Substitutions in a minibinder against a Desulfovibrio TonB family protein

The binder covers a surface formed by one face of a helix and the neighboring strands and loops of its target, a TonB family protein from an unclassified Desulfovibrio. The strands expose a nonpolar patch, with charged side chains around its edges. All structures and outcomes here are computed rather than measured, with effects on binding inferred from how the interface rates in each predicted complex.

Target sequence: GVPGGVVGGVVGGSTDVPATARNMALSKIVNAVERYKNYPKQARRIGAEGLAMLLVSVDAQGRVTVSSLQKSSGQASLDSATRELGEKLAGLDTGVRGAAFSVCVPVEYKLK

Starting design, a 67-residue minibinder: MDLMIRIILLFLKILRKRNVSFEELDEALEKIKEYLKKHFPDEEADDIYNYFYYKAQTVKEERRKAQ

In silico complex, binder last:
């Protein structure tokens, strides 16, 4: 269920997308990120960890178009893996239609 | 280190606590929501809060299945 209060903003440049629709798209994108994320073996071997921020763009038909690295993880191999993840997101159907928008998604690489 | 990254890492650390209760997760979500709204533009704060909410619900779901 949706917690009380505001669920995703209907604010800024893409105000035509309802807050609940934006939140639904975000949850699908986060799920896909976890599915497609690949911790590079060399990064794992040397214990490299980090958090990158991926900017994910969605078109008016609800499909992911482009993703770009908004913030570096601090590790080149993890940044490369995050860019590859973004390429795999292209074409993902978020189920949200109306207007184009972008969301910023954290991508964490953490060893257990 | 960037403030947003610090907030995200802090919340993810809370999610990894082995005995974190559902009440502790809900409390952390409310505190972080307030902090995000105070320091960041509404759309950015909402997106990151919804990311945290989704992650917390995933943890709760996994614990319910394990019972």

At the start, the binder's first helix lies across target Leu51, Met53 and Pro106 and extends to target Glu108 and Lys110. Its third helix follows the target helix from Arg22 to Glu34. Target residues are always marked as such, and all others belong to the binder. Each trial is made from, and compared with, the best design so far.

1. Met4 to Trp and Ile48 to Lys come out far behind in the prediction. Met4, in the first helix, has no consistent target contact, while Ile48, in the third, rests on target Pro106. The variant cannot be placed reliably on the target. A charge against the nonpolar patch is a plausible cause, but the bulky tryptophan may also contribute.

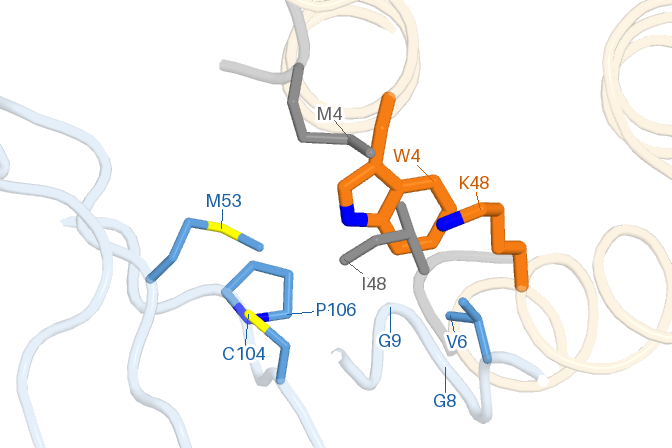
Ile48 to Lys and Met4 to Trp, with old side chains in gray, new ones in orange, and target residues including Met53, Cys104 and Pro106 in blue. These views use one predicted model apiece and draw its polar contacts as dashes; the discussion ignores those that don't recur across predictions.

2. Met4 to Asp with Leu9 to Arg gives a large predicted loss. Leu9 originally touches target Leu51, and again no dependable binding position emerges for the variant. Both substitutions put charges in place of nonpolar side chains on the first helix, which could disturb either the interface or the binder's own fold.

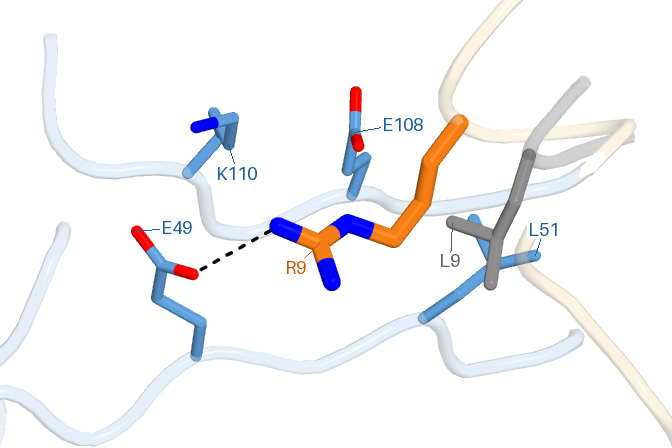
Leu9 to Arg, with target Glu49, Leu51, Glu108 and Lys110.

3. Asp46 to Leu and Asp47 to Gln leave the design behind in the prediction. In the third helix, position 46 goes from no regular contact to grazing target Thr15. Asp47 forms a salt bridge with target Arg22, whereas Gln47 lies against target Leu55, Ser102 and Val103 and makes a backbone-to-backbone hydrogen bond with target Cys104. The binder shifts, and Leu12 leaves target Glu108. The lost charge pair may help set its position.

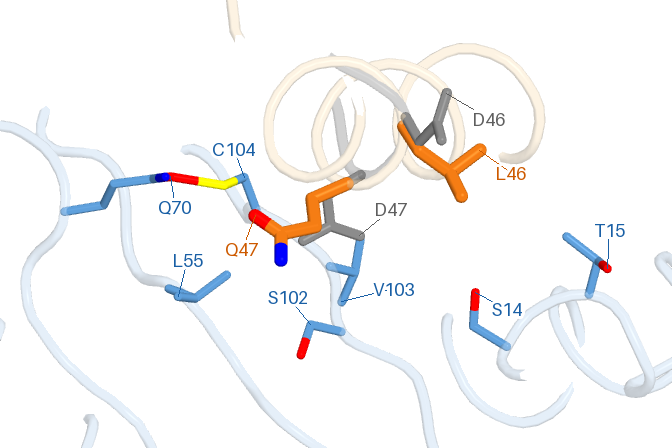
Asp47 to Gln and Asp46 to Leu, with the old binder overlaid on the new pose and target Thr15, Leu55, Val103 and Cys104 drawn.

4. Val59 to Ala comes out ahead in the prediction and gives the best design so far. Neither side chain at this third-helix position keeps contact with the target, so direct contacts do not explain the gain. Alanine suits a helix better than the beta-branched valine, and the accompanying shift in pose may reflect a change within the binder.

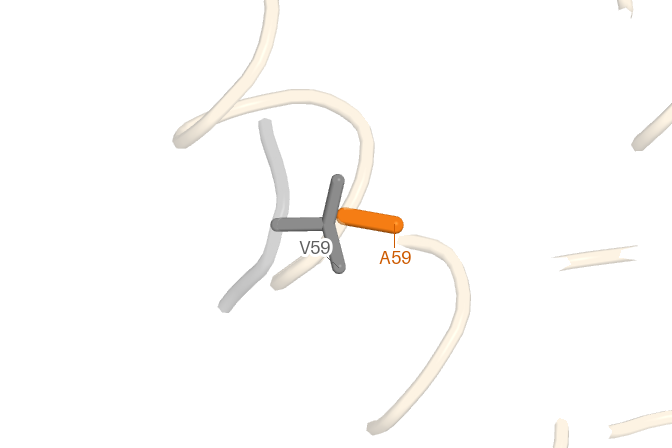
Val59 to Ala, with no target residue near enough to be drawn.

5. Glu43 to Phe produces a predicted loss. Glu43, in the third helix, lies against target Arg22 and forms a salt bridge with it, while Phe43 finds no lasting partner. The likely cost is that an interaction disappears and nothing replaces it.

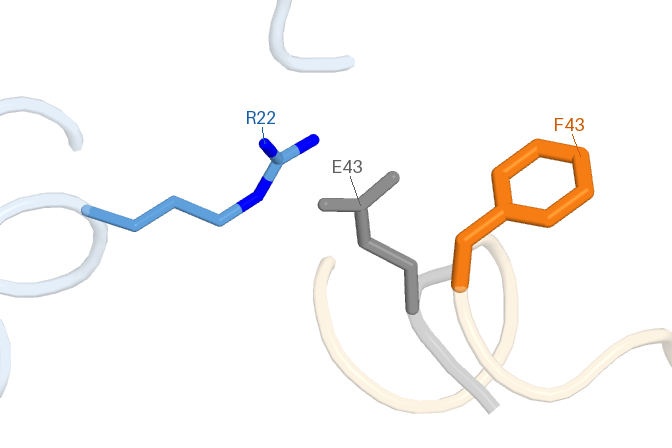
Glu43 to Phe, with target Arg22.

6. Asn50 to Phe brings a predicted gain and joins Ala59 in the best design so far. Asn50 meets only target Asn23, whereas the ring reaches from the third helix across target Asn23, Leu26 and Ser27. Nearby, Tyr54 gains contact with target Asn31. The broad side chain probably helps by covering more of the target helix, including its nonpolar leucine.

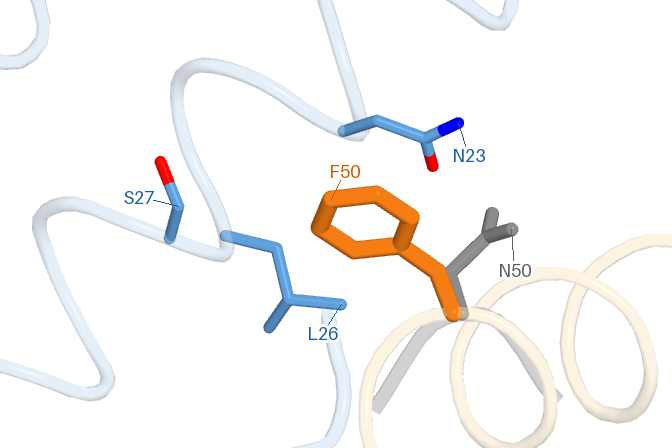
Asn50 to Phe, with target Asn23, Leu26 and Ser27.

7. With Phe50 to Leu and Tyr54 to Lys, the design falls far behind in the prediction. Leu50 retains target Asn23 and Leu26 but loses target Ser27. Lys54, like the tyrosine, touches target Ser27 and Val30 and hydrogen-bonds to target Asn31, though it no longer packs against that residue. Reduced coverage or a charge beside the valine could be responsible, and the trial does not separate them.

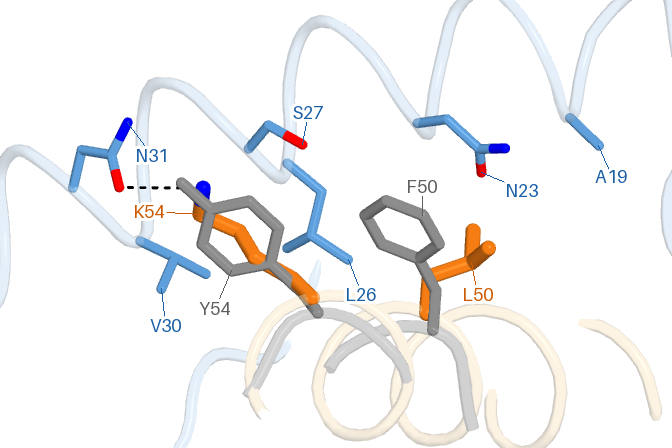
Tyr54 to Lys and Phe50 to Leu, with target Asn23, Leu26, Ser27, Val30 and Asn31.

8. Ile8 to Thr comes out behind in the prediction. From the first helix, Ile8 spans target Leu51, Met53 and Pro106, while Thr8 gives up the methionine and touches target Val7. The binder moves, breaking the salt bridge from Asp2 to target Lys71 and parting Ile48 from target Pro106. A smaller, polar side chain appears to fit this nonpolar patch less well.

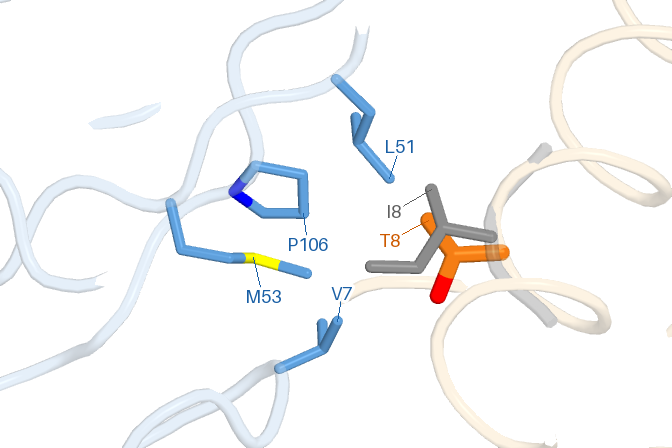
Ile8 to Thr, with target Val7, Leu51, Met53 and Pro106.

9. Arg16 to Tyr and Glu43 to Leu together cause a large predicted loss. In the first helix, Tyr16 stays against target Lys110 but exchanges the salt bridge to target Glu108 for a hydrogen bond and packing. Leu43 cannot form the salt bridge to target Arg22 and only brushes that residue and target Ser14. Added contacts at Asp47 do not compensate, and either lost charge pair could matter.

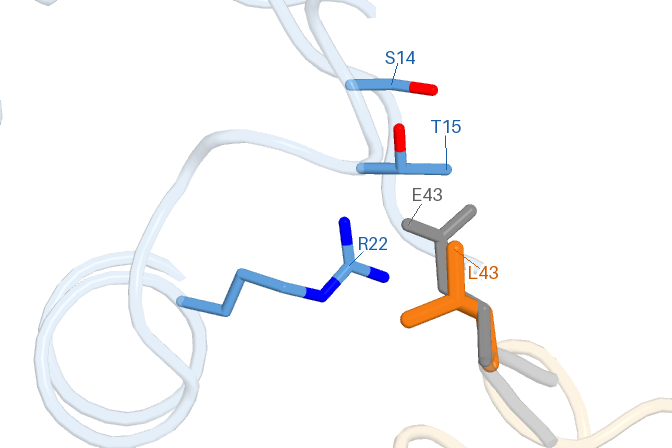
Glu43 to Leu, with target Ser14, Thr15 and Arg22.

10. Arg16 to Tyr alone ends far behind in the prediction. Here the tyrosine holds neither target Glu108 nor target Lys110. Ile8 also loses target Met53 and Pro106, and Ile48 leaves the same proline. This substitution is thus sufficient for a large loss, suggesting that the arginine's salt bridge helps seat the binder over the strands.

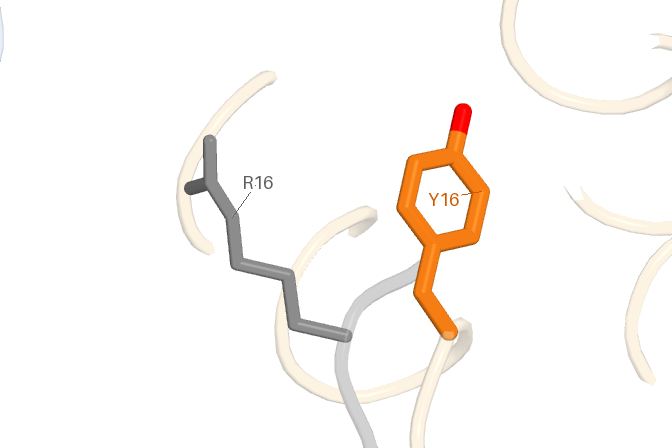
Arg16 to Tyr, with the old binder overlaid on the new pose and no target residue close enough to show.

11. Lys55 to Gln with Arg64 to Glu results in a predicted loss. Both lie in the third helix. The salt bridge from Lys55 to target Glu34 dwindles to a glancing contact, while position 64 has no stable partner before or after. The pose changes, with Tyr51 leaving target Val30 and Tyr54 leaving target Ser27. The missing salt bridge is the more direct explanation, although the charge reversal at 64 may contribute.

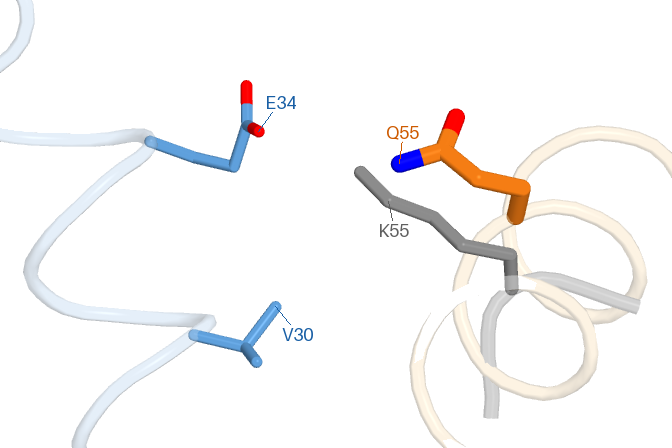
Lys55 to Gln, with target Val30 and Glu34.

12. Ile5 to Leu and Ile8 to Val put the design far behind in the prediction. Both first-helix positions stay on target Leu51 as the binder shifts, but position 5 loses target Lys71, and position 8 loses target Met53 and Pro106. All these side chains are nonpolar, so the patch seems sensitive to shape and reach as well as polarity.

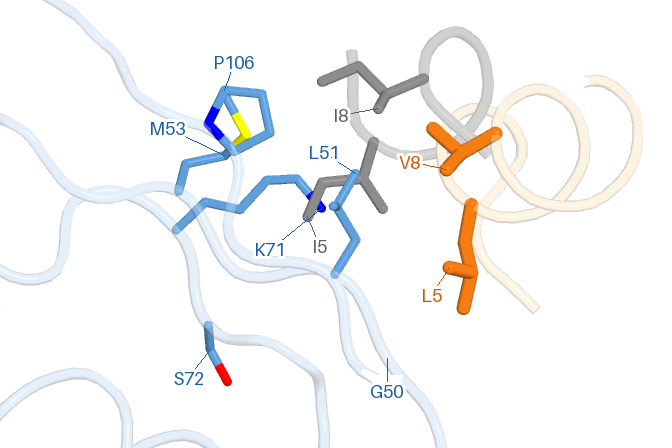
Ile8 to Val and Ile5 to Leu, with target Leu51, Met53, Lys71 and Pro106.

13. Leu9 to Gln comes out about level in the prediction and is not carried forward. Glutamine rests on target Leu51 as leucine does. Its methylene groups may supply enough packing, which would explain why this position accepts a neutral polar residue.

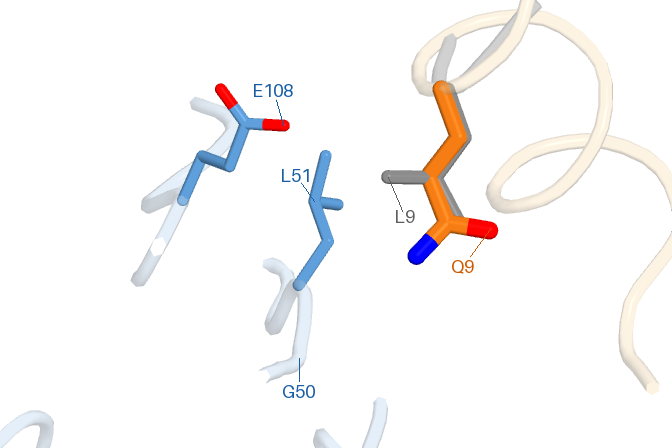
Leu9 to Gln, with target Gly50, Leu51 and Glu108.

14. Phe50 to Ile and Tyr51 to Phe lead to a large predicted loss. Ile50 keeps target Asn23 and Leu26 but trades target Ser27 for target Val17. Phe51 preserves the tyrosine's contacts with target Val30 and Pro106. As in trial 7, losing the ring at 50 may be costly, but an effect of the missing hydroxyl at 51 cannot be excluded.

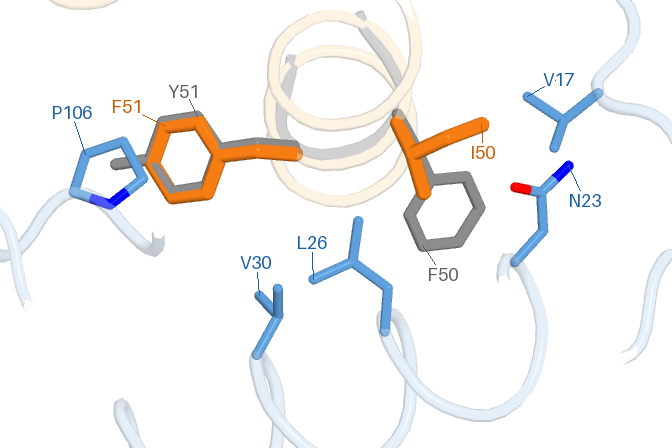
Phe50 to Ile and Tyr51 to Phe, with the old binder overlaid on the new pose and target Val17, Asn23, Leu26, Val30 and Pro106 drawn.

15. Glu43 to Arg with Phe50 to Tyr leaves the prediction essentially unchanged, and neither is kept. Arg43 touches target Thr15 and Arg22, placing like charges together where there was a salt bridge. Tyr50 covers target Asn23 and Leu26 but not target Ser27. Unless the substitutions offset each other, the salt bridge at 43 appears dispensable, and a ring at 50 may matter more than the serine contact.

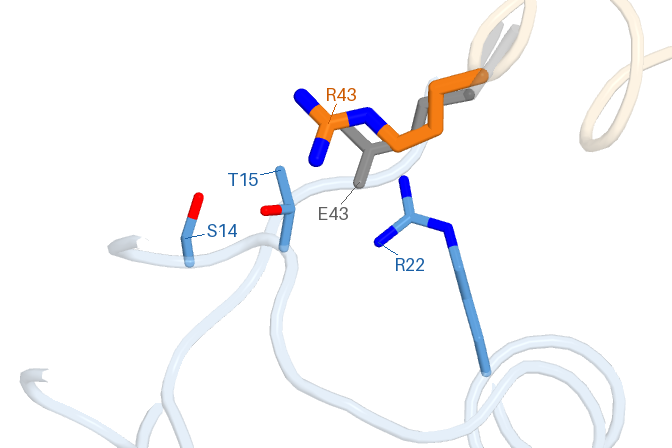
Glu43 to Arg, with target Ser14, Thr15 and Arg22.

16. Phe50 to Asp comes out far behind in the prediction. The short, charged side chain only skims target Asn23 and Leu26 and misses target Ser27. The binder shifts, separating Glu43 from target Arg22 and removing the packing of Tyr54 against target Asn31. This single substitution supports the inference that position 50 needs a broad, largely nonpolar surface.

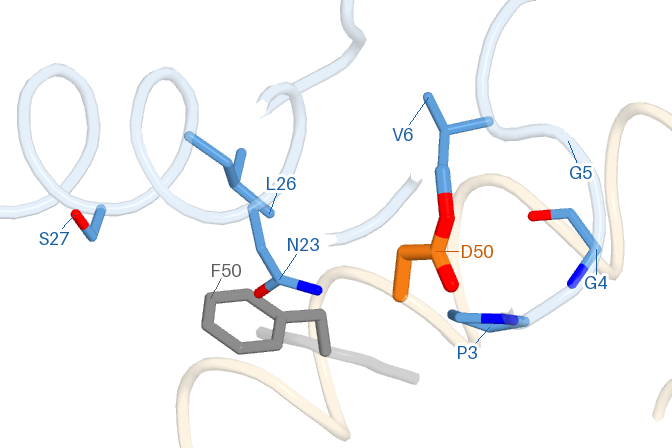
Phe50 to Asp, with target residues including Asn23, Leu26 and Ser27.

17. Asp2 to His and Asp47 to Lys yield a large predicted loss. In the loop before the first helix, the salt bridge from Asp2 to target Lys71 becomes a faint contact. Position 47 loses its salt bridge to target Arg22, instead meeting target Ser102 and hydrogen-bonding backbone to backbone with target Cys104. In the shifted pose, Glu43 also leaves target Arg22. Both aspartates face positive charges that their replacements probably suit poorly, though their separate effects are unknown.

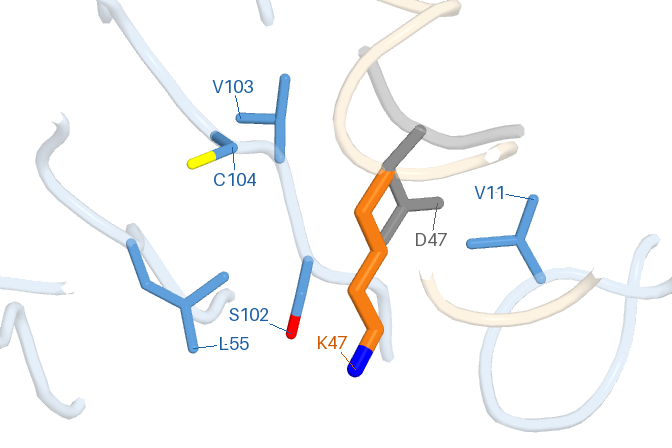
Asp47 to Lys, with the old binder overlaid on the new pose and target Leu55, Ser102, Val103 and Cys104 drawn.

18. Glu43 to Leu and Tyr54 to Leu come out ahead in the prediction, and both are kept. Leu43 lies against target Arg22 without a salt bridge. Leu54 retains target Ser27 and Val30 while giving up the packing and hydrogen bond with target Asn31. Elsewhere, Met4 reaches target Met53, and Asp47 gains target Leu26 and Val103. Leucine may suit both the valine and the arginine's aliphatic stem, but neither substitution can be credited alone.

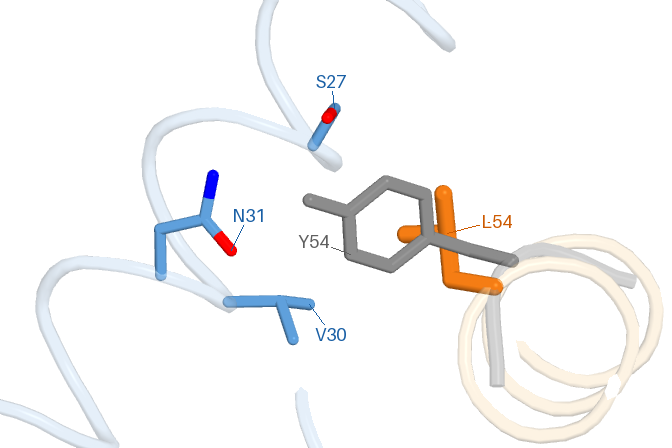
Tyr54 to Leu, with target Ser27, Val30 and Asn31.

The best design overall carries Glu43 to Leu, Asn50 to Phe, Tyr54 to Leu and Val59 to Ala. It comes out far ahead of the starting design in the prediction, and its interface is modelled with confidence.

Final design: MDLMIRIILLFLKILRKRNVSFEELDEALEKIKEYLKKHFPDLEADDIYFYFYLKAQTAKEERRKAQ

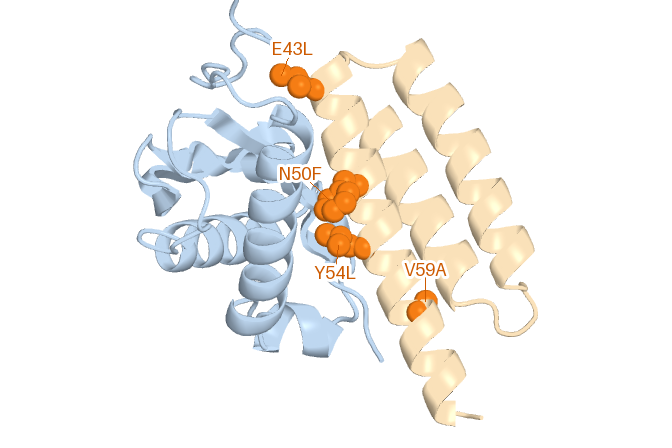
The whole final complex, with the target in pale blue, the binder in pale orange and side chains that differ from the start as orange spheres.

Against this target, the predictions favor a closely fitted nonpolar center bordered by complementary charges. Ile5, Ile8 and Ile48 cover the patch formed by target Leu51, Met53 and Pro106, with Tyr51 also on the proline. Along the target helix, they favor an aromatic ring at 50 over target Asn23 and Leu26, and leucines at 43 and 54 as a pair. Alanine is preferred to valine at 59, apparently for indirect reasons.

At the edges, the favored design pairs Arg16 with target Glu108, Asp2 with target Lys71, Asp47 with target Arg22, and Lys55 with target Glu34. The evidence is clearest for Arg16, since the others change only alongside a second substitution. Position 9 accepts glutamine, and position 43 need not be acidic, although phenylalanine there is disfavored. The predictions argue against removing the edge charge pairs, placing a smaller or polar residue at 8, or replacing the ring at 50 with a short polar or charged side chain. With less certainty, they also disfavor aliphatic residues at 50 and lysine at 48 or 54.